# Designing a minibinder against a zeta toxin domain

A protein surface that mixes exposed hydrophobic side chains with charged ones poses a double problem: a binder must cover the greasy patches without leaving nearby charges unpartnered. The site considered here, on a zeta toxin domain-containing protein from Bacteroidota, is such a surface. All structures and binding outcomes below come from computation, not experiment.

Target sequence: MPDLYIIAGPNGAGKTTASFTMLPQIFNVREFVNADEIARGLSPFNPESVSFEAGRIMLQRINQLVATRKTFAFETTLSTRFYVRLIEQCRDEGYKIHLIFLWLNSPELAIERVKSRVAKGGHNIPEEVITRRYLKGLQNFVNLFMPICDEWMVADNSDEKPQTVSKGCGVNIDSVMQTDVWNKILEHGKD

Starting binder, 63 residues: MKIYTNKEVEYLLKEYLKIKSKDPSSEKAKALLEKLKEIFKTNPGISKELRNIFEIYVLEDEE

In silico complex, binder last:
């Protein structure tokens, strides 16, 4: 039975660090599809020049993995509806969907985390884009993604150590370890 | 109303991604984004692949 792992959360939430830590060691996932890594492989010193080509290769690779029922993972802010359609396609092909949402307690913290990354040579993202992705991704998690995932978990990555907030399957909430945080998340996703 | 081919849309997407990577707040980037939004709205014959690339890279930034 193939599995799809999704590492989700706003920019600066630590998705890439979590992916490289959890996927190979905890989940034993070897296929991680990431357009930024593809671009770096194609043009190590000028990856932005091949963004389109990297995206095309990413989509072709995902199609191949799904067609061969291979377990794989990707990361996303959830701010686009494209990944809803991808998850539904994978479920139709027999995949079990696992989503881990890395939550930050404010868009300002996300901005601070991205600025720190840029200071170390990382990719810059405009503050208004970070805020928009933070808000949209959280709304989409609650309203669009949570219901279609076979297993999901929310972790608060605002502090030094990640703290589990809640876990569930589809619309069913199995446990809540941080009720105040979970209620804030649900309120943000409503209406 | 102009009908766009897949090749023309691919060119415009590539140009947008290049401009955005260098100066995402430029007037040229903003104008091209609005043009791409209109093209995808009014040209149902554009390939699924190009729509997916647009949704992944472009709409994520504008929602």
């Amino acid at each position: 039975m193939p599995d799809l792992y999704i590492i989700a959360g706003p920019n600066g939430a630590g998705k890439t660090t979590a992916s490289f830590t959890m996927l190979p060691q905890i989940f034993n996932v070897r296929e991680f599809v990431n357009a930024d890594e593809i671009a770096r492989g194609l043009s190590p010193f000028n990856p932005e020049s091949v963004s389109f080509e990297a995206g095309r290769i990413m989509l072709q690779r995902i199609n191949q993995l799904v067609a061969t029922r291979k377990t794989f993972a990707f990361e996303t802010t959830l701010s686009t509806r494209f990944y809803v359609r991808l998850i539904e396609q994978c479920r139709d092909e027999g995949y079990k969907i696992h989503l881990i949402f890395l939550w930050l307690n404010s868009p300002e913290l996300a901005i601070e985390r991205v600025k720190s990354r840029v200071a170390k040579g990382g990719h810059n993202i405009p503050e208004e884009v970070i805020t928009r992705r933070y808000l949209k991704g959280l709304q989409n998690f609650v309203n669009l993604f949570m219901p279609i995932c076979d297993e999901w978990m929310v972790a608060d990555n605002s502090d030094e150590k990640p703290q589990t907030v809640s876990k569930g399957c589809g619309v069913n909430i199995d446990s809540v370890m941080q009720t105040d945080v979970w209620n804030k998340i649900l309120e943000h996703g409503k209406d | 109303m102009k009908i766009y081919t897949n090749k023309e849309v691919e060119y415009l997407l590539k140009e947008y991604l290049k401009i955005k990577s260098k100066d995402p707040s430029s007037e040229k980037a903003k104008a091209l984004l609005e043009k791409l939004k209109e093209i995808f709205k009014t040209n149902p014959g554009i390939s699924k692949e190009l729509r997916n690339i647009f949704e992944i890279y472009v709409l994520e930034d504008e929602e």

In the starting model, the binder's helix 1 lies against target F52. Its helix 3 runs past target F52, R56, L59 and F82 and ends near target R132 and R133. Each round mutates the current lead, the best design up to that point, beginning with this sequence.

## Round 1: L59->G and D61->F

Both mutations lie late in binder helix 3. Binder L59 has no lasting contact with the target, while D61 forms a salt bridge with target R133 and a backbone hydrogen bond to R132. Compared with the starting design, the double mutant shows a predicted gain in affinity and becomes the current lead.

G59 grazes target S79 and T80, F61 grazes R132, and binder E62 now rests against target R81. These light contacts do not explain the gain, and neither mutation can be credited alone.

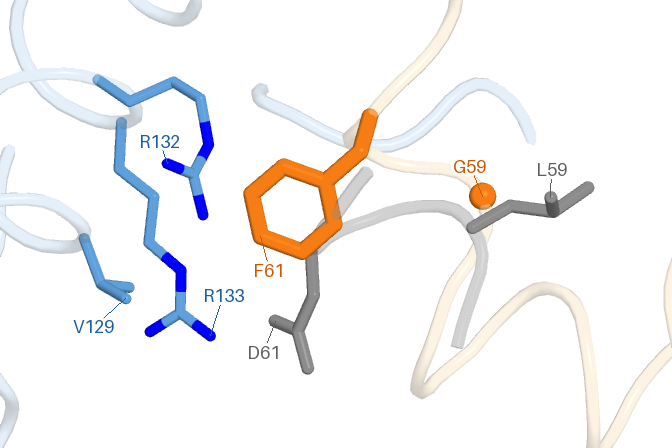
D61->F and L59->G near target V129, R132 and R133, with the old binder laid onto the new pose, old side chains gray, new ones orange and target residues blue. Throughout, dashed lines are the polar contacts of just the one model drawn; some don't hold up in repeat predictions, and the text doesn't count them.

## Round 2: K18->L, N52->D and I56->M

Binder K18, in helix 1, makes no stable contact. In helix 3, N52 and I56 both touch target L59 and F82, and N52 hydrogen-bonds to R85. This variant is predicted to bind more tightly than the current lead, and all three mutations are carried forward.

L18 brushes target E48 and S49, D52 forms a salt bridge with R85, and M56 adds contact with G55. Binder E60 loses a salt bridge to target R133, and E62 leaves R81. Flexible methionine may fit the hydrophobic patch better than branched isoleucine, but the contributions cannot be separated.

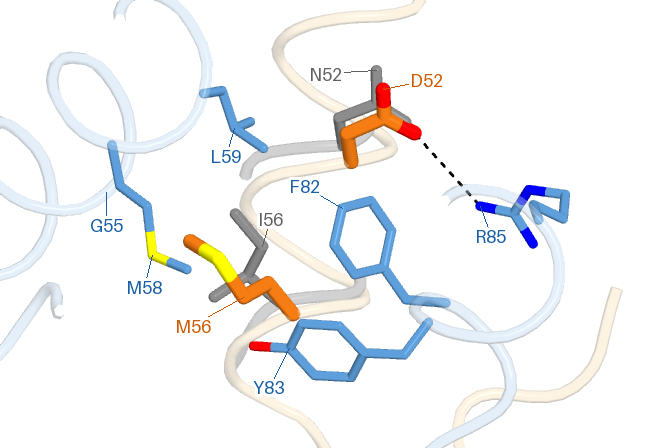
I56->M and N52->D with target G55, M58, L59, F82, Y83 and R85.

## Round 3: L13->V and E55->D

Binder L13, in helix 1, touches target F52, and E55, in helix 3, touches F82. Shortening both leaves predicted binding about where it was, so the current lead stays.

V13 still reaches target F52. D55 contacts R81, F82 and R85, forming a salt bridge with the last. Evidently a longer list of contacts need not mean a better design.

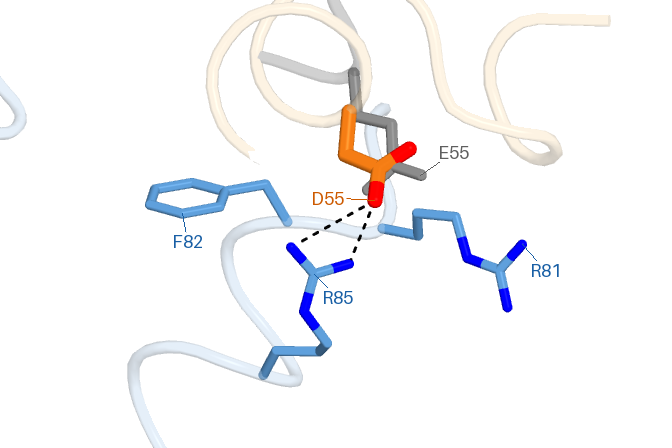
E55->D beside target R81, F82 and R85.

## Round 4: E10->Q and E49->R

Binder E10 in helix 1 and E49 in helix 3 each form a salt bridge with target R56, and E10 also touches F52. Relative to the current lead, the mutant shows a large loss of predicted affinity and is discarded.

Q10 keeps the F52 contact but carries no charge, while R49 places a positive charge beside target R56. Binder M56 also loses touch with target G55. Replacing attraction with repulsion at R56 is the likely cause.

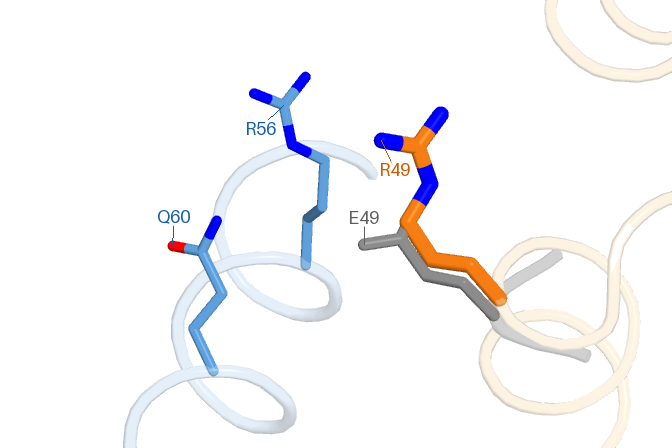
E49->R beside target R56 and Q60.

## Round 5: E49->M

Here binder E49, which lies against target R56 and pairs with its charge, changes alone. The variant is predicted to bind less tightly than the current lead and is not kept.

M49 touches target R56 and L59 but cannot form a salt bridge, and the one between binder E10 and target R56 disappears too. Hydrophobic contact seems a poor substitute for charge pairing here.

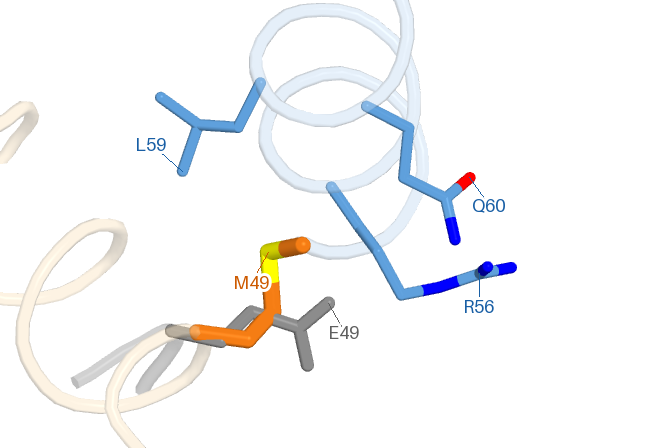
E49->M with target R56, L59 and Q60.

## Round 6: S21->G and E60->K

Binder S21, in helix 1, touches target E48. E60, late in helix 3, forms a salt bridge with target R132 in this model. The mutations leave predicted binding essentially as it is, and the current lead stands.

G21 only skims target E48, and K60 gives up the salt bridge for a faint contact with S79. Tolerance of a charge reversal suggests that this peripheral ion pair contributes little.

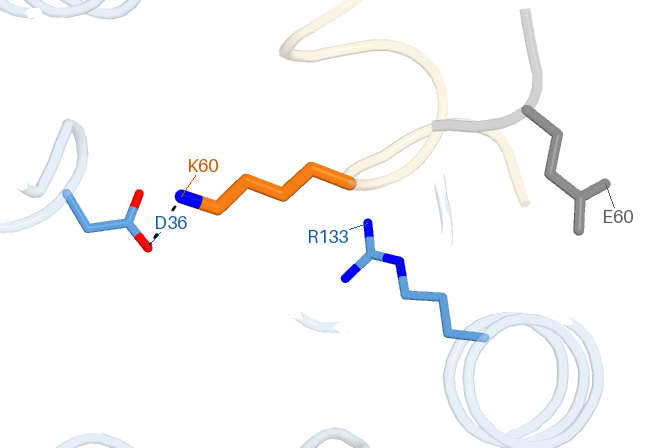
E60->K with target D36 and R133, the old binder laid onto the new pose.

## Round 7: L18->K, E49->H and L50->Y

Binder L18 lightly touches target E48 and S49, E49 pairs with R56, and L50, in helix 3, lies against F52. The triple mutant shows much lower predicted affinity than the current lead and is set aside.

K18 makes no lasting contact, H49 only grazes target R56 and L59, and Y50 stays against F52. The missing salt bridge probably contributes, as in round 5, though the other mutations may add to the loss.

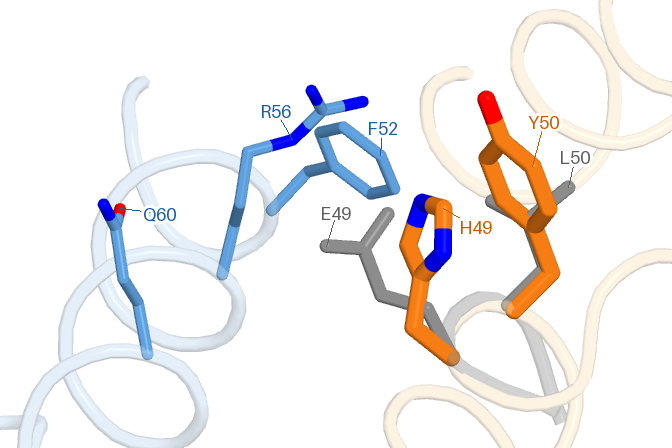
E49->H and L50->Y with target F52, R56 and Q60.

## Round 8: L17->Y and E63->Y

Binder L17, in helix 1, contacts target S51 and F52, whereas the terminal E63 has no regular partner. This variant is expected to bind less tightly than the current lead and is dropped.

Y17 retains F52 but loses S51, and Y63 stays unengaged. A bulky ring may fit poorly at position 17, although the mutations are not tested separately.

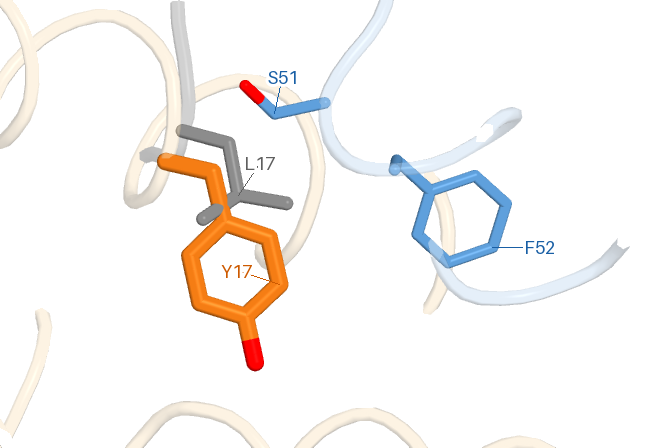
L17->Y next to target S51 and F52.

## Round 9: K14->I and K48->R

Binder K14, in helix 1, lies along target F52 and forms a salt bridge with E53. K48, in helix 3, has no persistent contact. Together the mutations weaken predicted binding, so neither is kept.

I14 preserves the F52 contact without the salt bridge, and R48 brushes target Q89. Lysine plausibly suits position 14 because its hydrocarbon stem covers the ring while its amine reaches the acid.

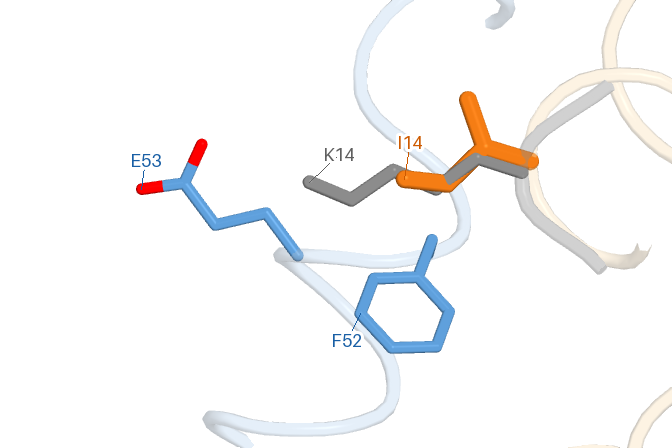
K14->I beside target F52 and E53.

## Round 10: L50->I and E55->H

Binder L50 touches target F52, and E55 touches F82. The mutant shows no clear change in predicted affinity, and the current lead remains.

I50 withdraws from target F52, while H55 stays against F82. The contact made by L50 therefore appears dispensable.

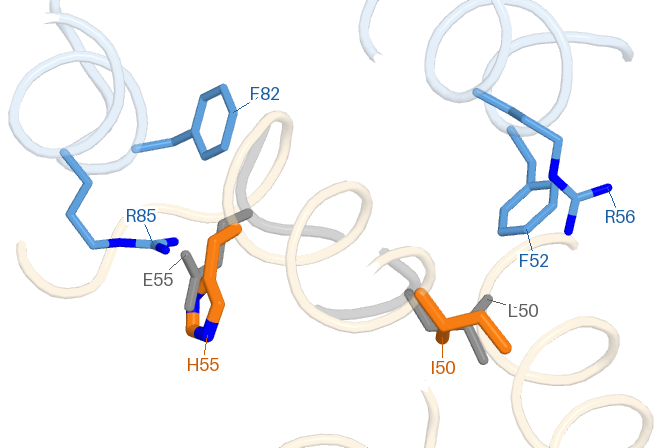
E55->H and L50->I with target F52, R56, F82 and R85.

## Round 11: L13->I, D52->N and E63->D

Binder L13 touches target F52, D52 touches F82 and pairs with R85, and E63 is free. The variant is predicted to bind about as tightly as the current lead and does not replace it.

I13 and N52 keep their aromatic neighbors. The salt bridge to target R85 disappears, and D63 forms one with K136. Either these changes offset each other or neither matters much.

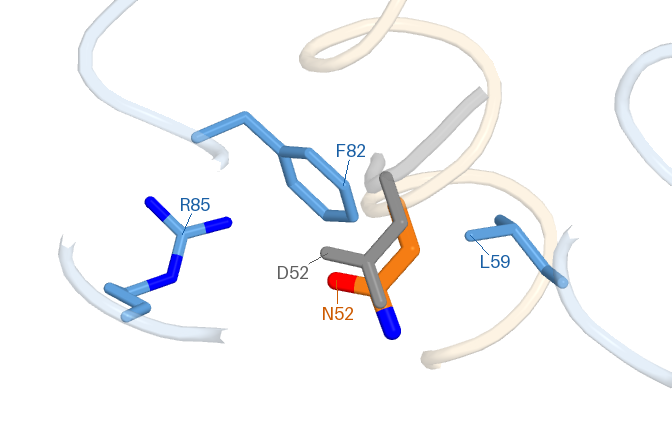
D52->N with target L59, F82 and R85.

## Round 12: L17->I

Binder L17, which rests against target S51 and F52, is exchanged for its isomer. The mutation strengthens predicted binding, and this design becomes the current lead.

I17 touches the same residues, but contacts shift elsewhere. Binder E63 now hydrogen-bonds to target T80 and the backbone of R81, and through its own backbone to R132. Binder D52 leaves target F82, and Y57 loses a hydrogen bond to the backbone of target G55. The different branching may seat the binder better, though the local contacts do not show how.

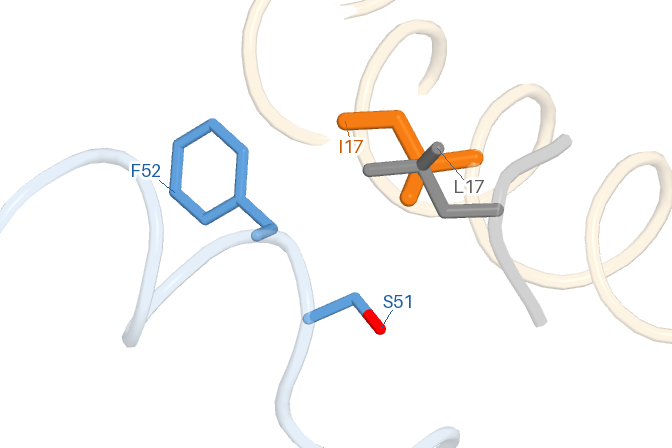
L17->I against target S51 and F52.

## Round 13: E55->V and M56->Q

In the current lead, binder E55 touches target F82 and pairs with R85, while M56 covers G55, L59 and F82. The double mutant shows a loss of predicted affinity and is not retained.

V55 keeps only the F82 contact, and Q56 no longer reaches target G55. Since position 55 has tolerated other changes, a polar amide on the hydrophobic patch is the likelier cause, although valine's weak helix preference could contribute.

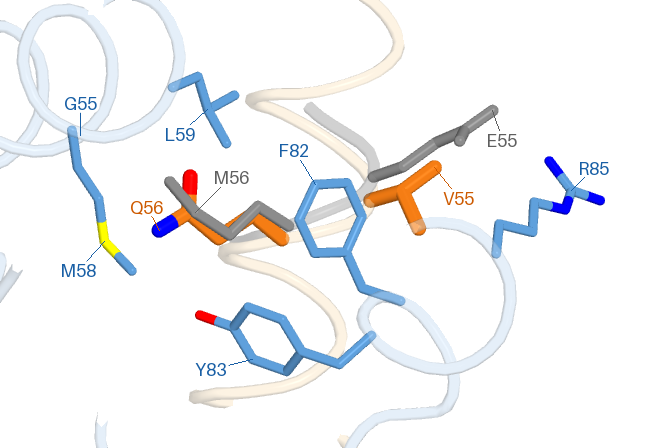
M56->Q and E55->V with target G55, M58, L59, F82, Y83 and R85.

## Round 14: E49->D and I53->A

Binder E49 lies against target R56, pairs with it and hydrogen-bonds to Q60. I53, a turn further along helix 3, contacts target F52 and R56. This variant is predicted to bind far less tightly than the current lead and is rejected.

D49 keeps the salt bridge but loses the other contacts, and A53 only skims target R56 and L59. Binder I17 and Y57 also lose their packing against target S51. Charge alone seems insufficient when shorter side chains leave the center underfilled.

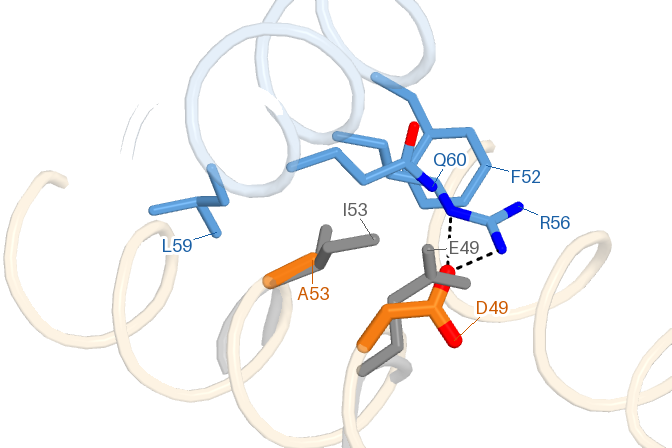
E49->D and I53->A with target F52, R56, L59 and Q60.

## Round 15: L18->A, E27->P and E60->P

Binder L18 grazes target E48 and S49, E27 in helix 2 has no target partner, and E60 now pairs with R133. The mutations greatly weaken predicted binding, and none is kept.

A18 and P27 make no stable contact, while P60 lies against target S79 and K136. Binder E63 loses its hydrogen bonds to target T80 and R81, and I17 leaves S51. Because lysine was tolerated at position 60, helix distortion by proline is a likelier explanation than lost charge, though A18 may share the blame.

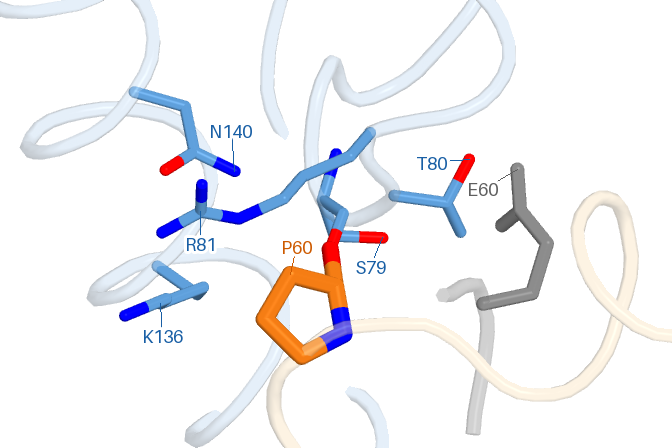
E60->P with target S79, T80, R81, K136 and N140, the old binder laid onto the new pose.

## Round 16: E55->R

This mutation reverses the charge of binder E55, which touches target F82 and pairs with R85. Predicted affinity shows no real change, so the current lead is retained.

R55 still lies against target F82, now with its positive charge near R85. Together with the aspartate and histidine variants, this suggests that charge matters little here, perhaps because water screens it.

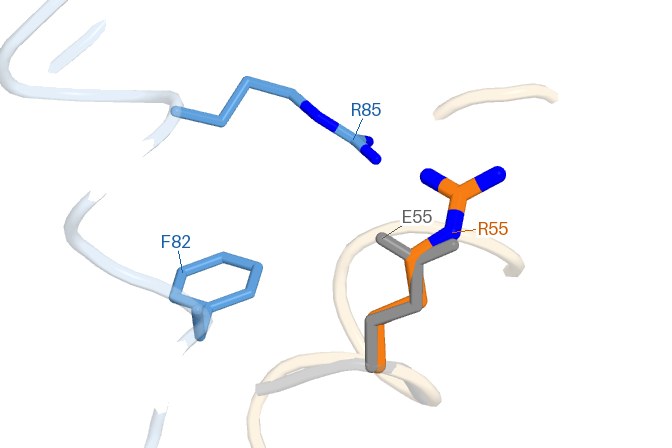
E55->R beside target F82 and R85.

## Round 17: E10->Y

Binder E10 touches target F52 and forms a salt bridge with R56. The tyrosine variant is predicted to bind less tightly than the current lead and is not adopted.

Y10 keeps the F52 contact but loses the salt bridge, and binder Y57 no longer packs against target S51. Consistent with round 4, position 10 appears to need its negative charge.

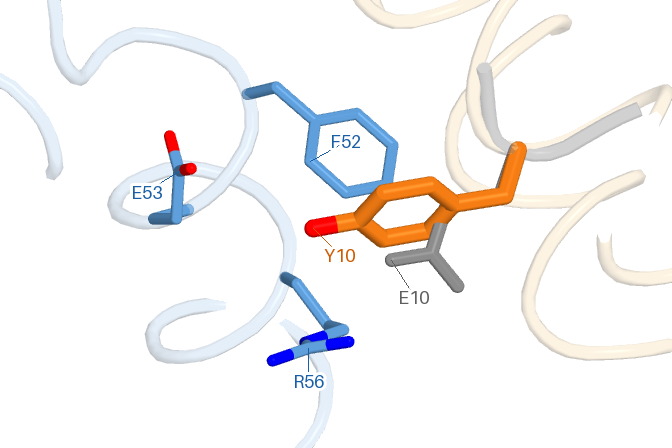
E10->Y with target F52, E53 and R56.

## Round 18: L13->I, M56->I and E63->D

Binder L13 touches target F52, M56 covers G55, L59 and F82, and E63 hydrogen-bonds to T80, R81 and R132. The mutations weaken predicted binding, leaving the current lead in place.

I13 keeps its contact, I56 loses target G55, and D63 merely brushes R132 and K136. I13 and D63 were tolerated in round 11, which points toward position 56. However, E63 had no partners then, so shortening it may now carry a cost too.

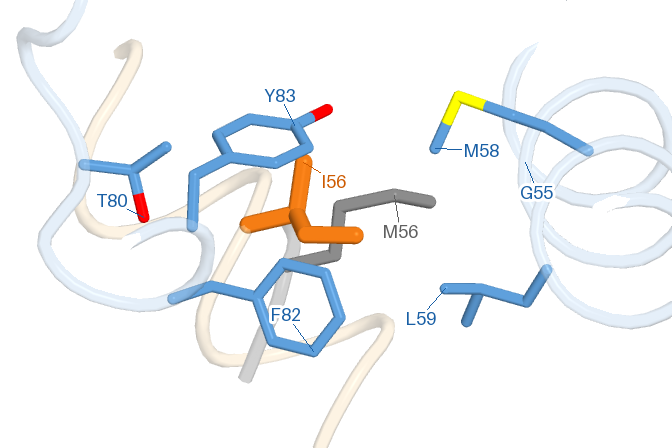
M56->I with target G55, M58, L59, T80, F82 and Y83.

## The resulting design

The best design is that of round 12, carrying L17->I, K18->L, N52->D, I56->M, L59->G and D61->F. It is predicted to bind far better than the starting design, and its interface is modelled with confidence.

Final binder: MKIYTNKEVEYLLKEYILIKSKDPSSEKAKALLEKLKEIFKTNPGISKELRDIFEMYVGEFEE

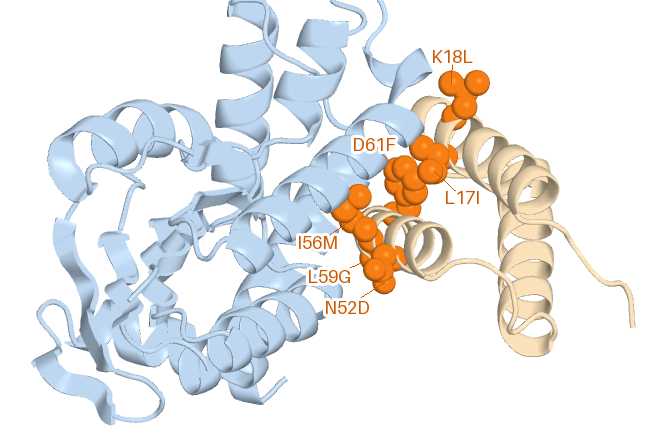
The final complex, with the target pale blue, the binder pale orange and side chains that differ from the start shown as orange spheres.

## What this target wants from a binder

The predictions favor hydrophobic cover for target F52 with matched charges around it. The clearest preferences are for glutamate at binder positions 10 and 49, both paired with target R56, and for isoleucine over leucine at position 17, against target S51 and F52.

Rounds with combined mutations give less certain support to binder K14 facing target E53, a bulky hydrophobic residue such as isoleucine at position 53, and methionine at position 56 across target G55, L59 and F82. Binder Y57, beside target S51 and G55, is part of the modelled interface but is never varied. Positions 13, 21, 50, 52 and 55 accept some substitution, and the charge at positions 55 and 60 seems unimportant.

The predictions argue against removing or reversing the charges that face target R56, shrinking the central side chains, placing tyrosine at binder position 17 or a polar residue at 56, and introducing proline into the helices.